# Fitting a helical minibinder to a type III secretion chaperone

Exposed hydrophobic groups offer a binder something to bury, but covering them can also strip water from their polar neighbors. This problem arose on a type III secretion system chaperone from Ottowia thiooxydans, where a helix bearing both aliphatic and polar side chains lay beside a loop displaying phenylalanines. All structures and binding outcomes here were computed, not measured.

Target sequence: MSKESYLKLLVAHGQHVPSGASVSDFFGEEKLVFNGHNVSLKFRANEMFPEDGMVYCRTDVVSFNHRPEDDVLRLLLQANNLWAGTAGATLGLNGSGTVMMTVARRIGSLNVVTLDAVLNMLCADAERWARRLTAKPKSEPSQPDLQHMLQMRA

Starting binder, 90 residues: NKELKKLMKEAKKLIKKAMKELRKAKSDSSESGKKKKPGLGDILLKLLILYQRLKKMEKKGEKPSDEDLDEIKKDFKKEKKKFKKVLAKN

Structure prediction before any mutation:
């Protein structure tokens, strides 16, 4: 019932989205390529209140080859605190060391237009965070520059 | 059990083909600016619903009744015929 509405929404979105978006897999976890991002969707039905079924949209932000540094982990927690550093999405880290971004919406609140808007927001925010998490820390204010340079040459 | 897995594999194949054709039709429609291949989205939706029914049966681990499987086979064959007709109109 609400799963059918979800599938209908995905098929309709795939038909009406400008070129470049596509649904690549419907076999367990629905997947899209949207604005160059691999987005996974998941639906959780609500048997009592079908319009309150939840659609979760998730995309990768960045993968670390090693355990992220404590500063990165702390930043992720701070960004999630009351969504202060995100546009309503949640940042997470999976078991493989990949930072992921997830947003959730009620199925009753979605149509082709609003789903498209959510996907745009998710991908844009994921790009912003990918840049932030891979940016080099600033060296520092000019004051210690000479000292710093001498240390690097040693 | 074996028959269920075979049906799921066949449904996956047809769904992948339908999705490919939908992407192709979407590309082509930009040329004349109008809808092409009406019914392809409906076919895909119905195949996805059938696949979800098969997946539910597999997840339960119970052997599905012969009646349930025959109903799904009938519905699948129906959509496969529709899909072939849509492709022939290309």
């Amino acid at each position: 019932m609400s799963k059918e509405s979800y599938l209908k929404l995905l098929v309709a979105h795939g038909q009406h989205v400008p070129s470049g978006a596509s649904v690549s897999d419907f076999f367990g976890e629905e997947k899209l390529v949207f604005n160059g991002h691999n987005v996974s969707l998941k639906f959780r039905a609500n048997e009592m209140f079908p319009e309150d079924g939840m659609v979760y949209c998730r995309t990768d932000v960045v993968s670390f080859n090693h355990r992220p540094e404590d500063d990165v982990l702390r930043l992720l927690l701070q960004a999630n605190n009351l969504w202060a550093g995100t546009a309503g999405a949640t940042l997470g880290l999976n078991g493989s060391g990949t930072v992921m971004m997830t947003v959730a919406r009620r199925i009753g609140s979605l149509n082709v237009v609003t789903l498209d808007a959510v996907l745009n927001m998710l991908c844009a925010d994921a790009e912003r965070w990918a840049r932030r998490l891979t940016a080099k820390p600033k060296s520092e204010p000019s004051q210690p520059d000479l000292q710093h340079m001498l240390q690097m040459r040693a | 059990n074996k028959e269920l897995k075979k049906l799921m594999k066949e449904a996956k194949k047809l769904i992948k083909k339908a999705m490919k054709e939908l992407r192709k039709a979407k590309s082509d429609s930009s040329e004349s600016g109008k809808k092409k291949k009406p019914g392809l989205g409906d076919i895909l939706l119905k195949l996805l619903i059938l696949y979800q029914r098969l997946k539910k049966m597999e997840k339960k681990g119970e052997k599905p009744s012969d009646e349930d499987l025959d109903e799904i086979k009938k519905d699948f064959k129906k959509e496969k015929k529709k899909f072939k007709k849509v492709l022939a109109k290309n």

Binder helix 1 lay mainly along the target loop, including F26 and F27, while helix 2 covered the target helix around L7 and V11 and also reached those rings. Each variant was built on, and compared with, the best design so far, called the reference. Residues belong to the binder unless assigned to the target.

## 1. M19Q and Q52H

M19, in helix 1, rested against target S24 and F26; Q52, in helix 2, touched target K3. The predicted effect of the swaps on binding was favorable, and both were kept.

Q19 retained the F26 contact and hydrogen-bonded to the backbone of target V23, while H52 reached target L7 as well as K3. Either the amide's hydrogen bond or the ring's wider coverage could explain the gain.

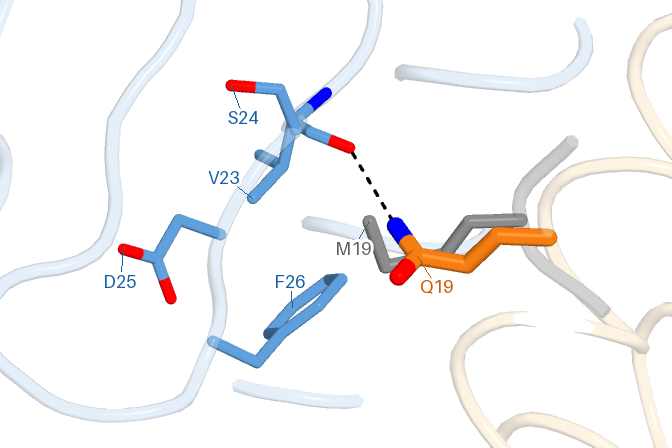
M19Q beside target V23, S24, D25 and F26, with the old side chain gray, the new one orange and target residues blue. Here and below, any dashes link polar atoms that lie close in one sampled model; the text counts only contacts that most of the models share.

## 2. A18V, R23A and P38T

R23, in helix 1, lay against target S19 and formed a backbone hydrogen bond to it. A18 and P38 had no lasting target contact. Binding was expected to rise, and all three swaps were carried forward.

V18 and A23 made no steady contact, T38 grazed target Q15, and neighboring K37 gained a backbone hydrogen bond to Q15. Removing proline may have let the start of helix 2 settle closer.

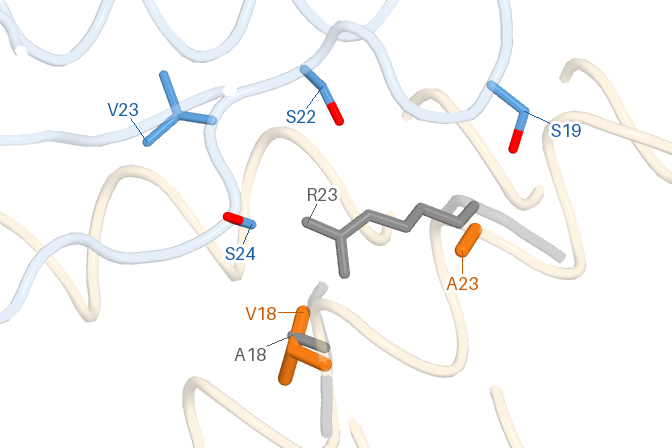
R23A and A18V, with target S19, S22, V23 and S24.

## 3. K37V, G41S and I72V

In helix 2, K37 touched and hydrogen-bonded to target Q15, and G41 skimmed target V11 and Q15. I72, in helix 3, lay outside the interface. The modelled complex was likely tighter, so this variant became the reference.

V37 kept only a packing contact with Q15, but S41 hydrogen-bonded to it, and L45 now reached target V11. A small hydroxyl plausibly satisfied the amide while letting the helices sit close, although its contribution was not isolated.

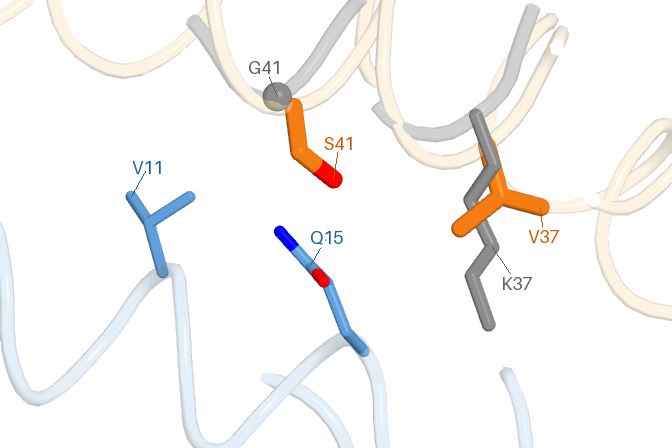
G41S and K37V, with target V11 and Q15.

## 4. K12R, I15L and H52E

K12 and I15, in helix 1, flanked target F27, and H52 touched target K3. Together the swaps were predicted to destabilize binding and were dropped.

R12 still met F27, but L15 did not, and a backbone hydrogen bond between A23 and target S19, present in the reference, disappeared. E52 formed a salt bridge with K3 but approached target E30. Lost packing or charge repulsion may have outweighed the new pairing.

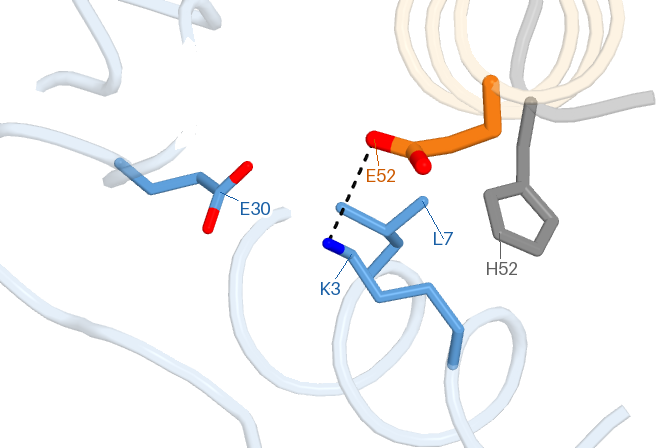
H52E with target K3, L7 and E30.

## 5. K12P, A23I and K26E

Along helix 1, K12 touched target F27, A23 bonded to target S19, and K26 hydrogen-bonded to the backbone of target G14 and V17. The variant was likely a far poorer binder and was discarded.

No reliable pose emerged. Proline can disrupt a helix, and glutamate cannot donate hydrogen bonds to backbone carbonyls as lysine does; either might account for the loss.

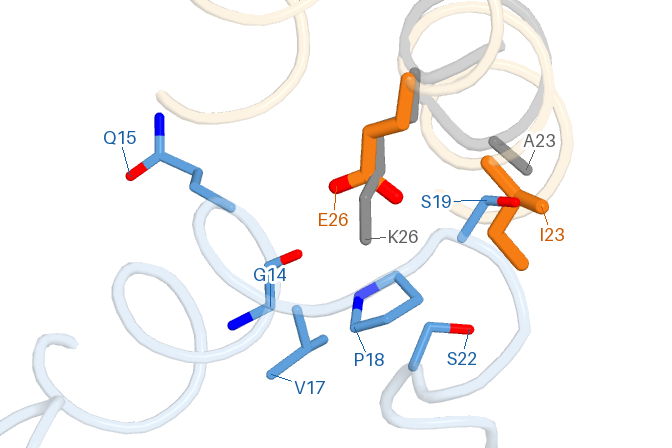
K26E and A23I, with target G14, Q15, V17, P18, S19 and S22.

## 6. K16R and E58A

K16 leaned on target F27, whereas E58, in helix 2, had no steady partner on the target. Predicted association was essentially unaltered, and the reference stood.

R16 kept the contact, probably because both side chains offer an aliphatic stretch to the ring.

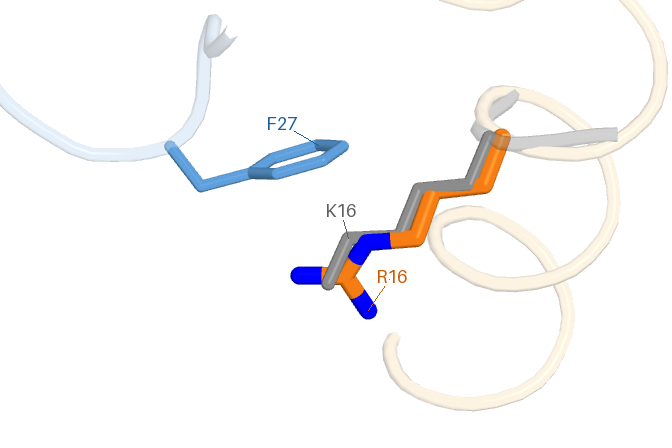
K16R beside target F27.

## 7. I15V and K85A

I15 contacted target F27; K85 sat in helix 3, outside the interface. The computed effect was neutral, and neither swap was kept.

V15 still reached F27, and L48 added a contact with target L7. The smaller β-branched side chain apparently sufficed.

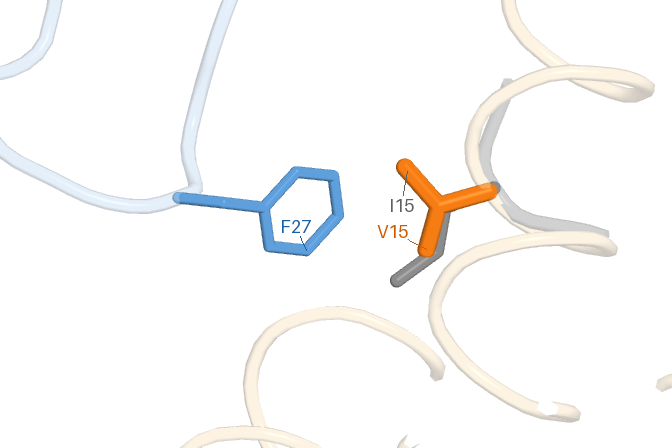
I15V beside target F27.

## 8. K12Y, Q19R and L44V

K12 met target F27, Q19 bonded to the target V23 backbone, and L44, in helix 2, covered target V11. Binding was expected to fall sharply, so the reference remained.

The binder could not be placed with confidence. Arginine may have been too long for the glutamine's niche, or valine too short to cover V11; the tyrosine could also have contributed.

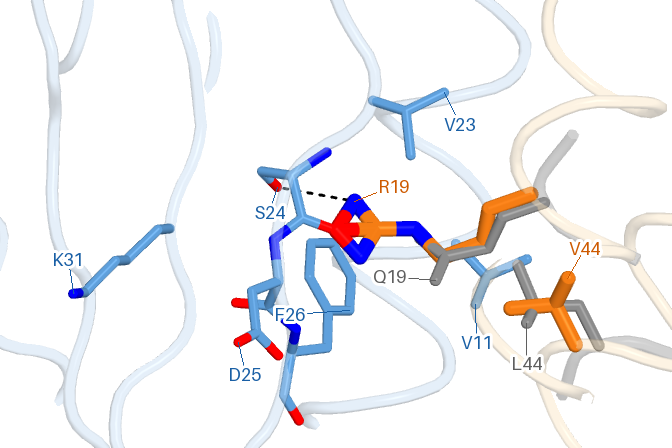
Q19R and L44V, with target V11, V23, S24, D25, F26 and K31.

## 9. K5M, H52E and E58A

Of these positions, only H52 steadily touched the target, at K3. The modelled complex was about as tight as the reference's, and the swaps were not adopted.

E52 again paired with target K3, but K55 lay near that same positive charge, and S41 lost its hydrogen bond to target Q15. These effects may have cancelled. Glutamate thus seemed tolerable here, shifting suspicion in variant 4 toward K12R, I15L or the approach to target E30.

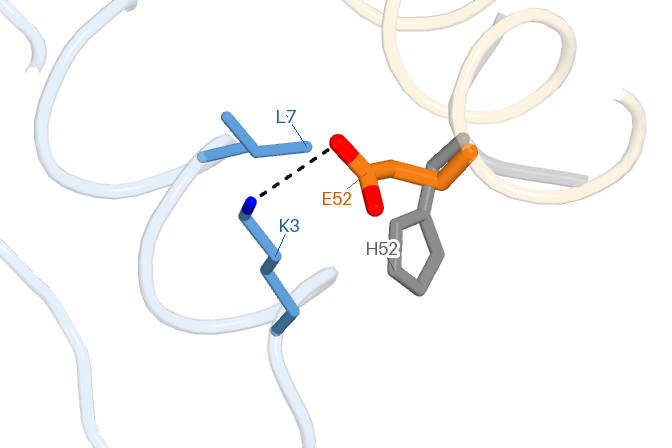
H52E with target K3 and L7.

## 10. K26R, L48F and Y51H

K26 bonded to the target backbone at G14 and V17. In helix 2, L48 and Y51 lay against target F26 and F27, respectively. The combination was predicted to be strongly destabilizing and was rejected.

No dependable arrangement was found. Arginine may have fitted the backbone site poorly, or reshaping both neighbors of the phenylalanines may have spoiled the packing.

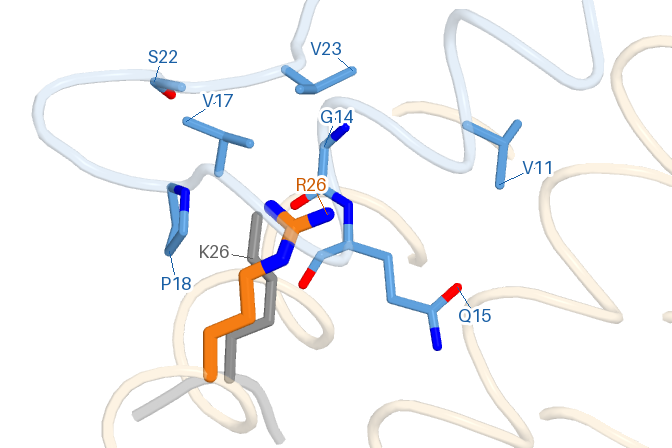
K26R with target V11, G14, Q15, V17, P18, S22 and V23.

## 11. I15V and D70N

I15 bordered target F27, and D70, in helix 3, made no lasting contact. The variant was likely on par with the reference, which stayed.

Valine again preserved the F27 contact. Leucine had not, hinting that shape mattered more than size here.

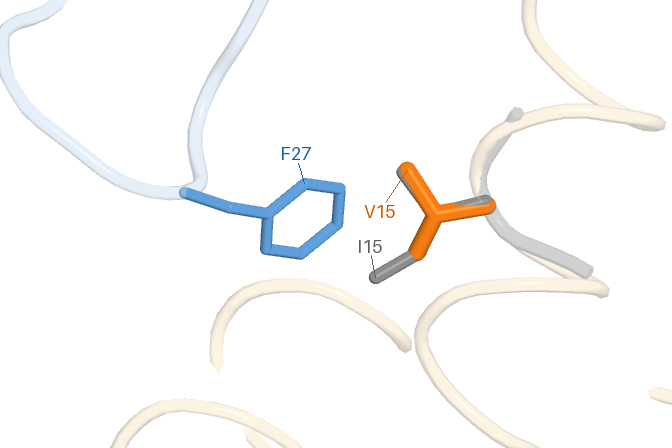
I15V next to target F27.

## 12. L45R and I49P

In helix 2, L45 spanned target L7, K8 and V11, and I49 rested on target E4. The swaps greatly weakened the predicted association and were dropped.

R45 still touched K8 and V11 but left L7. It hydrogen-bonded to target Q15, while S41 lost that bond. P49 stayed against E4. A charge on the hydrophobic patch and a proline within the helix were both plausible costs.

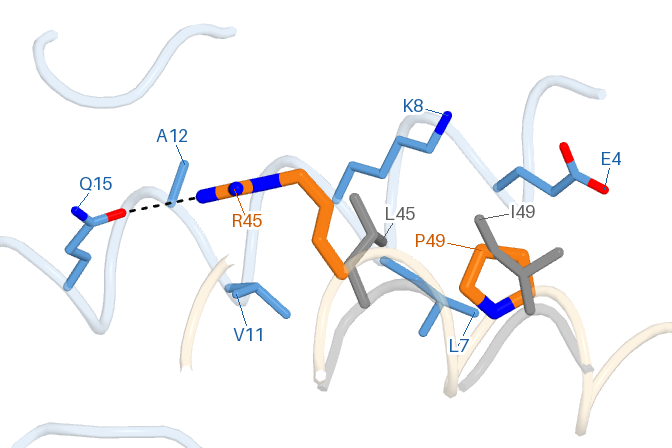
L45R and I49P, with target E4, L7, K8, V11, A12 and Q15.

## 13. K12R, K16M and A23W

K12 and K16 both touched target F27, and A23 made its backbone bond to target S19. The predicted effect was unfavorable, and the reference was retained.

W23 lay against target S19 and G20 and hydrogen-bonded to target S22, but neither R12 nor M16 held on to F27. The new loop contacts apparently did not repay that loss.

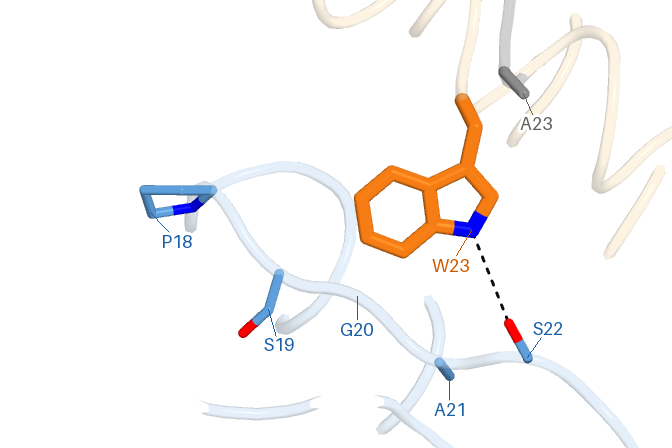
A23W with target P18, S19, G20, A21 and S22.

## 14. E10Q and K77A

Neither E10, in helix 1, nor K77, in helix 3, engaged the target. Binding was expected to hold, and the reference was unchanged.

The replacements made no steady contacts either, suggesting that these charges mattered little to recognition.

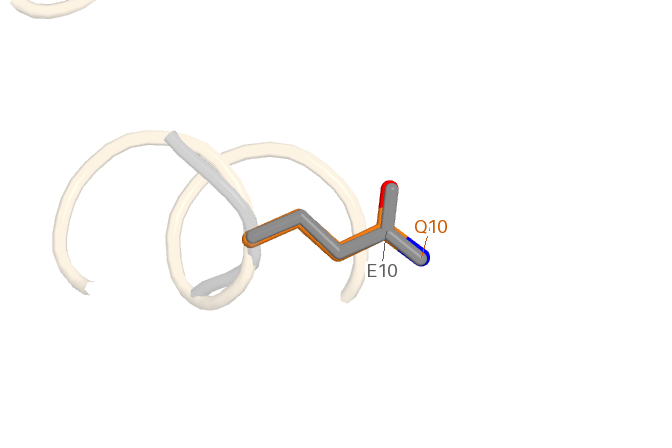
E10Q, with no target residue close enough to be drawn.

## 15. V37G and H52F

V37 sat against target Q15, and H52 against target K3. The modelled complex was likely looser, so both swaps were discarded.

F52 reached target K3 and L7, but G37 only brushed Q15. Glycine may have cost both packing and helix stability, though an effect of the phenylalanine could not be excluded.

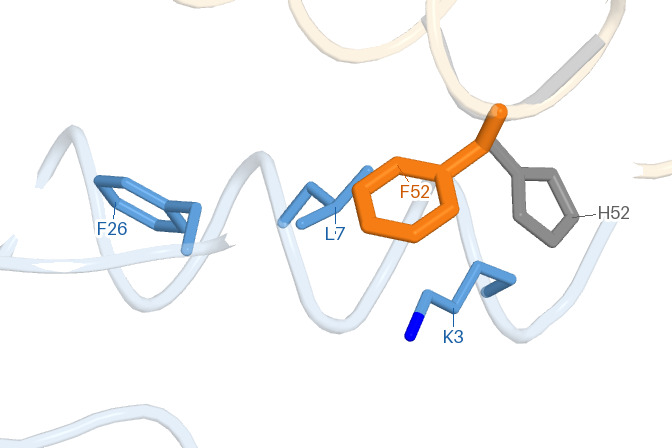
H52F with target K3, L7 and F26.

## 16. Q19I, K26I and L45N

Q19 and K26 hydrogen-bonded to the target backbone, while L45 covered target L7, K8 and V11. The swaps were predicted to destabilize binding severely and were not kept.

The pose was too uncertain to interpret. Isoleucine side chains cannot form hydrogen bonds, and asparagine brings an amide to a largely nonpolar patch, so all three were plausible mismatches.

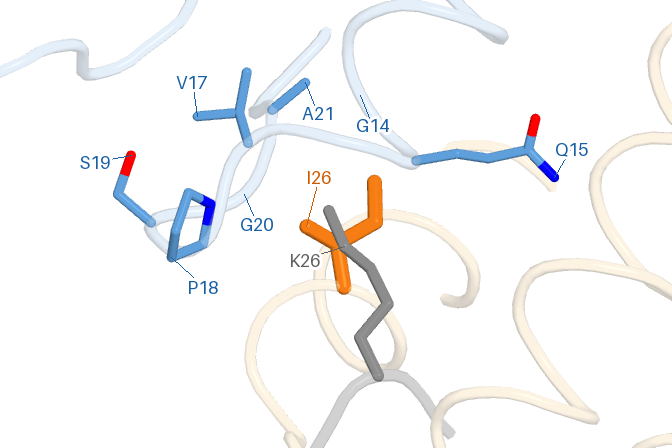
K26I with target G14, Q15, V17, P18, S19, G20 and A21.

## 17. L14A, S32K and G33A

L14, in helix 1, and S32 and G33, early in helix 2, had no steady target contacts. The variant likely bound about as well as the reference and did not replace it.

The new side chains stayed clear of the target. L48 gained target L7 and K26 slipped from target S19, apparently minor adjustments.

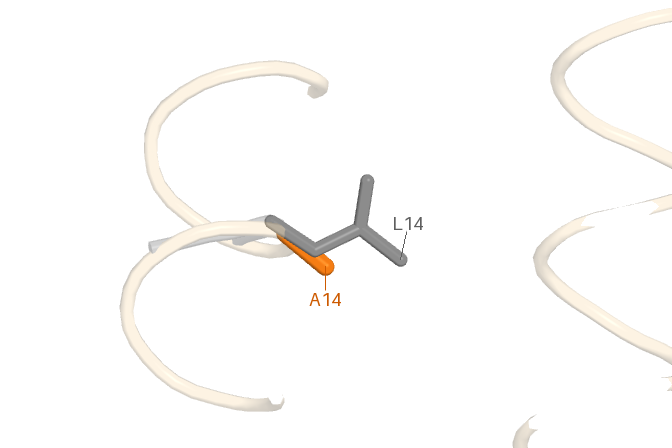
L14A, with no target residue near enough to appear.

## 18. L44I and I49R

L44 covered target V11, and I49 touched target E4. Predicted association was greatly weakened, and the swaps were rejected.

No credible pose supported a salt bridge between R49 and E4. Arginine may have been repelled by nearby target K8, or β-branching at 44 may have fitted poorly, as valine there also accompanied a large loss.

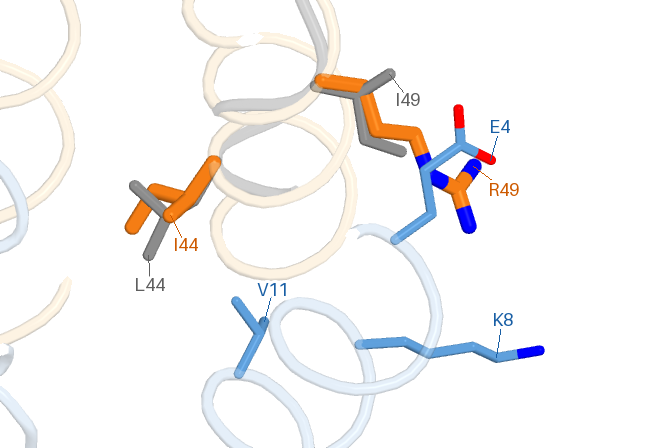
I49R and L44I, laid onto the reference's pose, with target E4, K8 and V11.

## The final design and what the target asks of a binder

Variant 3 was the best overall, with a confidently modelled interface and far better predicted binding than the start. It carried A18V, M19Q, R23A, K37V, P38T, G41S, Q52H and I72V.

Final sequence: NKELKKLMKEAKKLIKKVQKELAKAKSDSSESGKKKVTGLSDILLKLLILYHRLKKMEKKGEKPSDEDLDEVKKDFKKEKKKFKKVLAKN

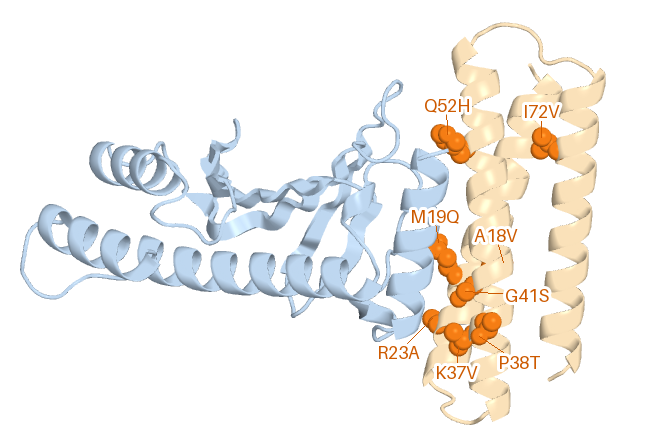
The final complex, with the target pale blue, the binder pale orange and side chains that differ from the start as orange spheres.

Because swaps came in groups, preferences at single positions remain inferences. The predictions favor an aliphatic face on helix 2: L44 and L45 over target V11 and L7, L48 against target F26, and I49 beside target E4. They favor surrounding target F27 with Y51, isoleucine or valine at 15, and long side chains such as K12 and lysine or arginine at 16.

Around this patch, they favor hydrogen bonds from Q19 and K26 to the target backbone and from S41 to target Q15, supported by V37. Alanine sufficed at 23, and at 52 a salt bridge offered no evident advantage over histidine.

The predictions argue against prolines within the binding helices, polar or charged groups at 45, β-branching at 44, replacing K26, and trading contact with target F27 for new contacts elsewhere.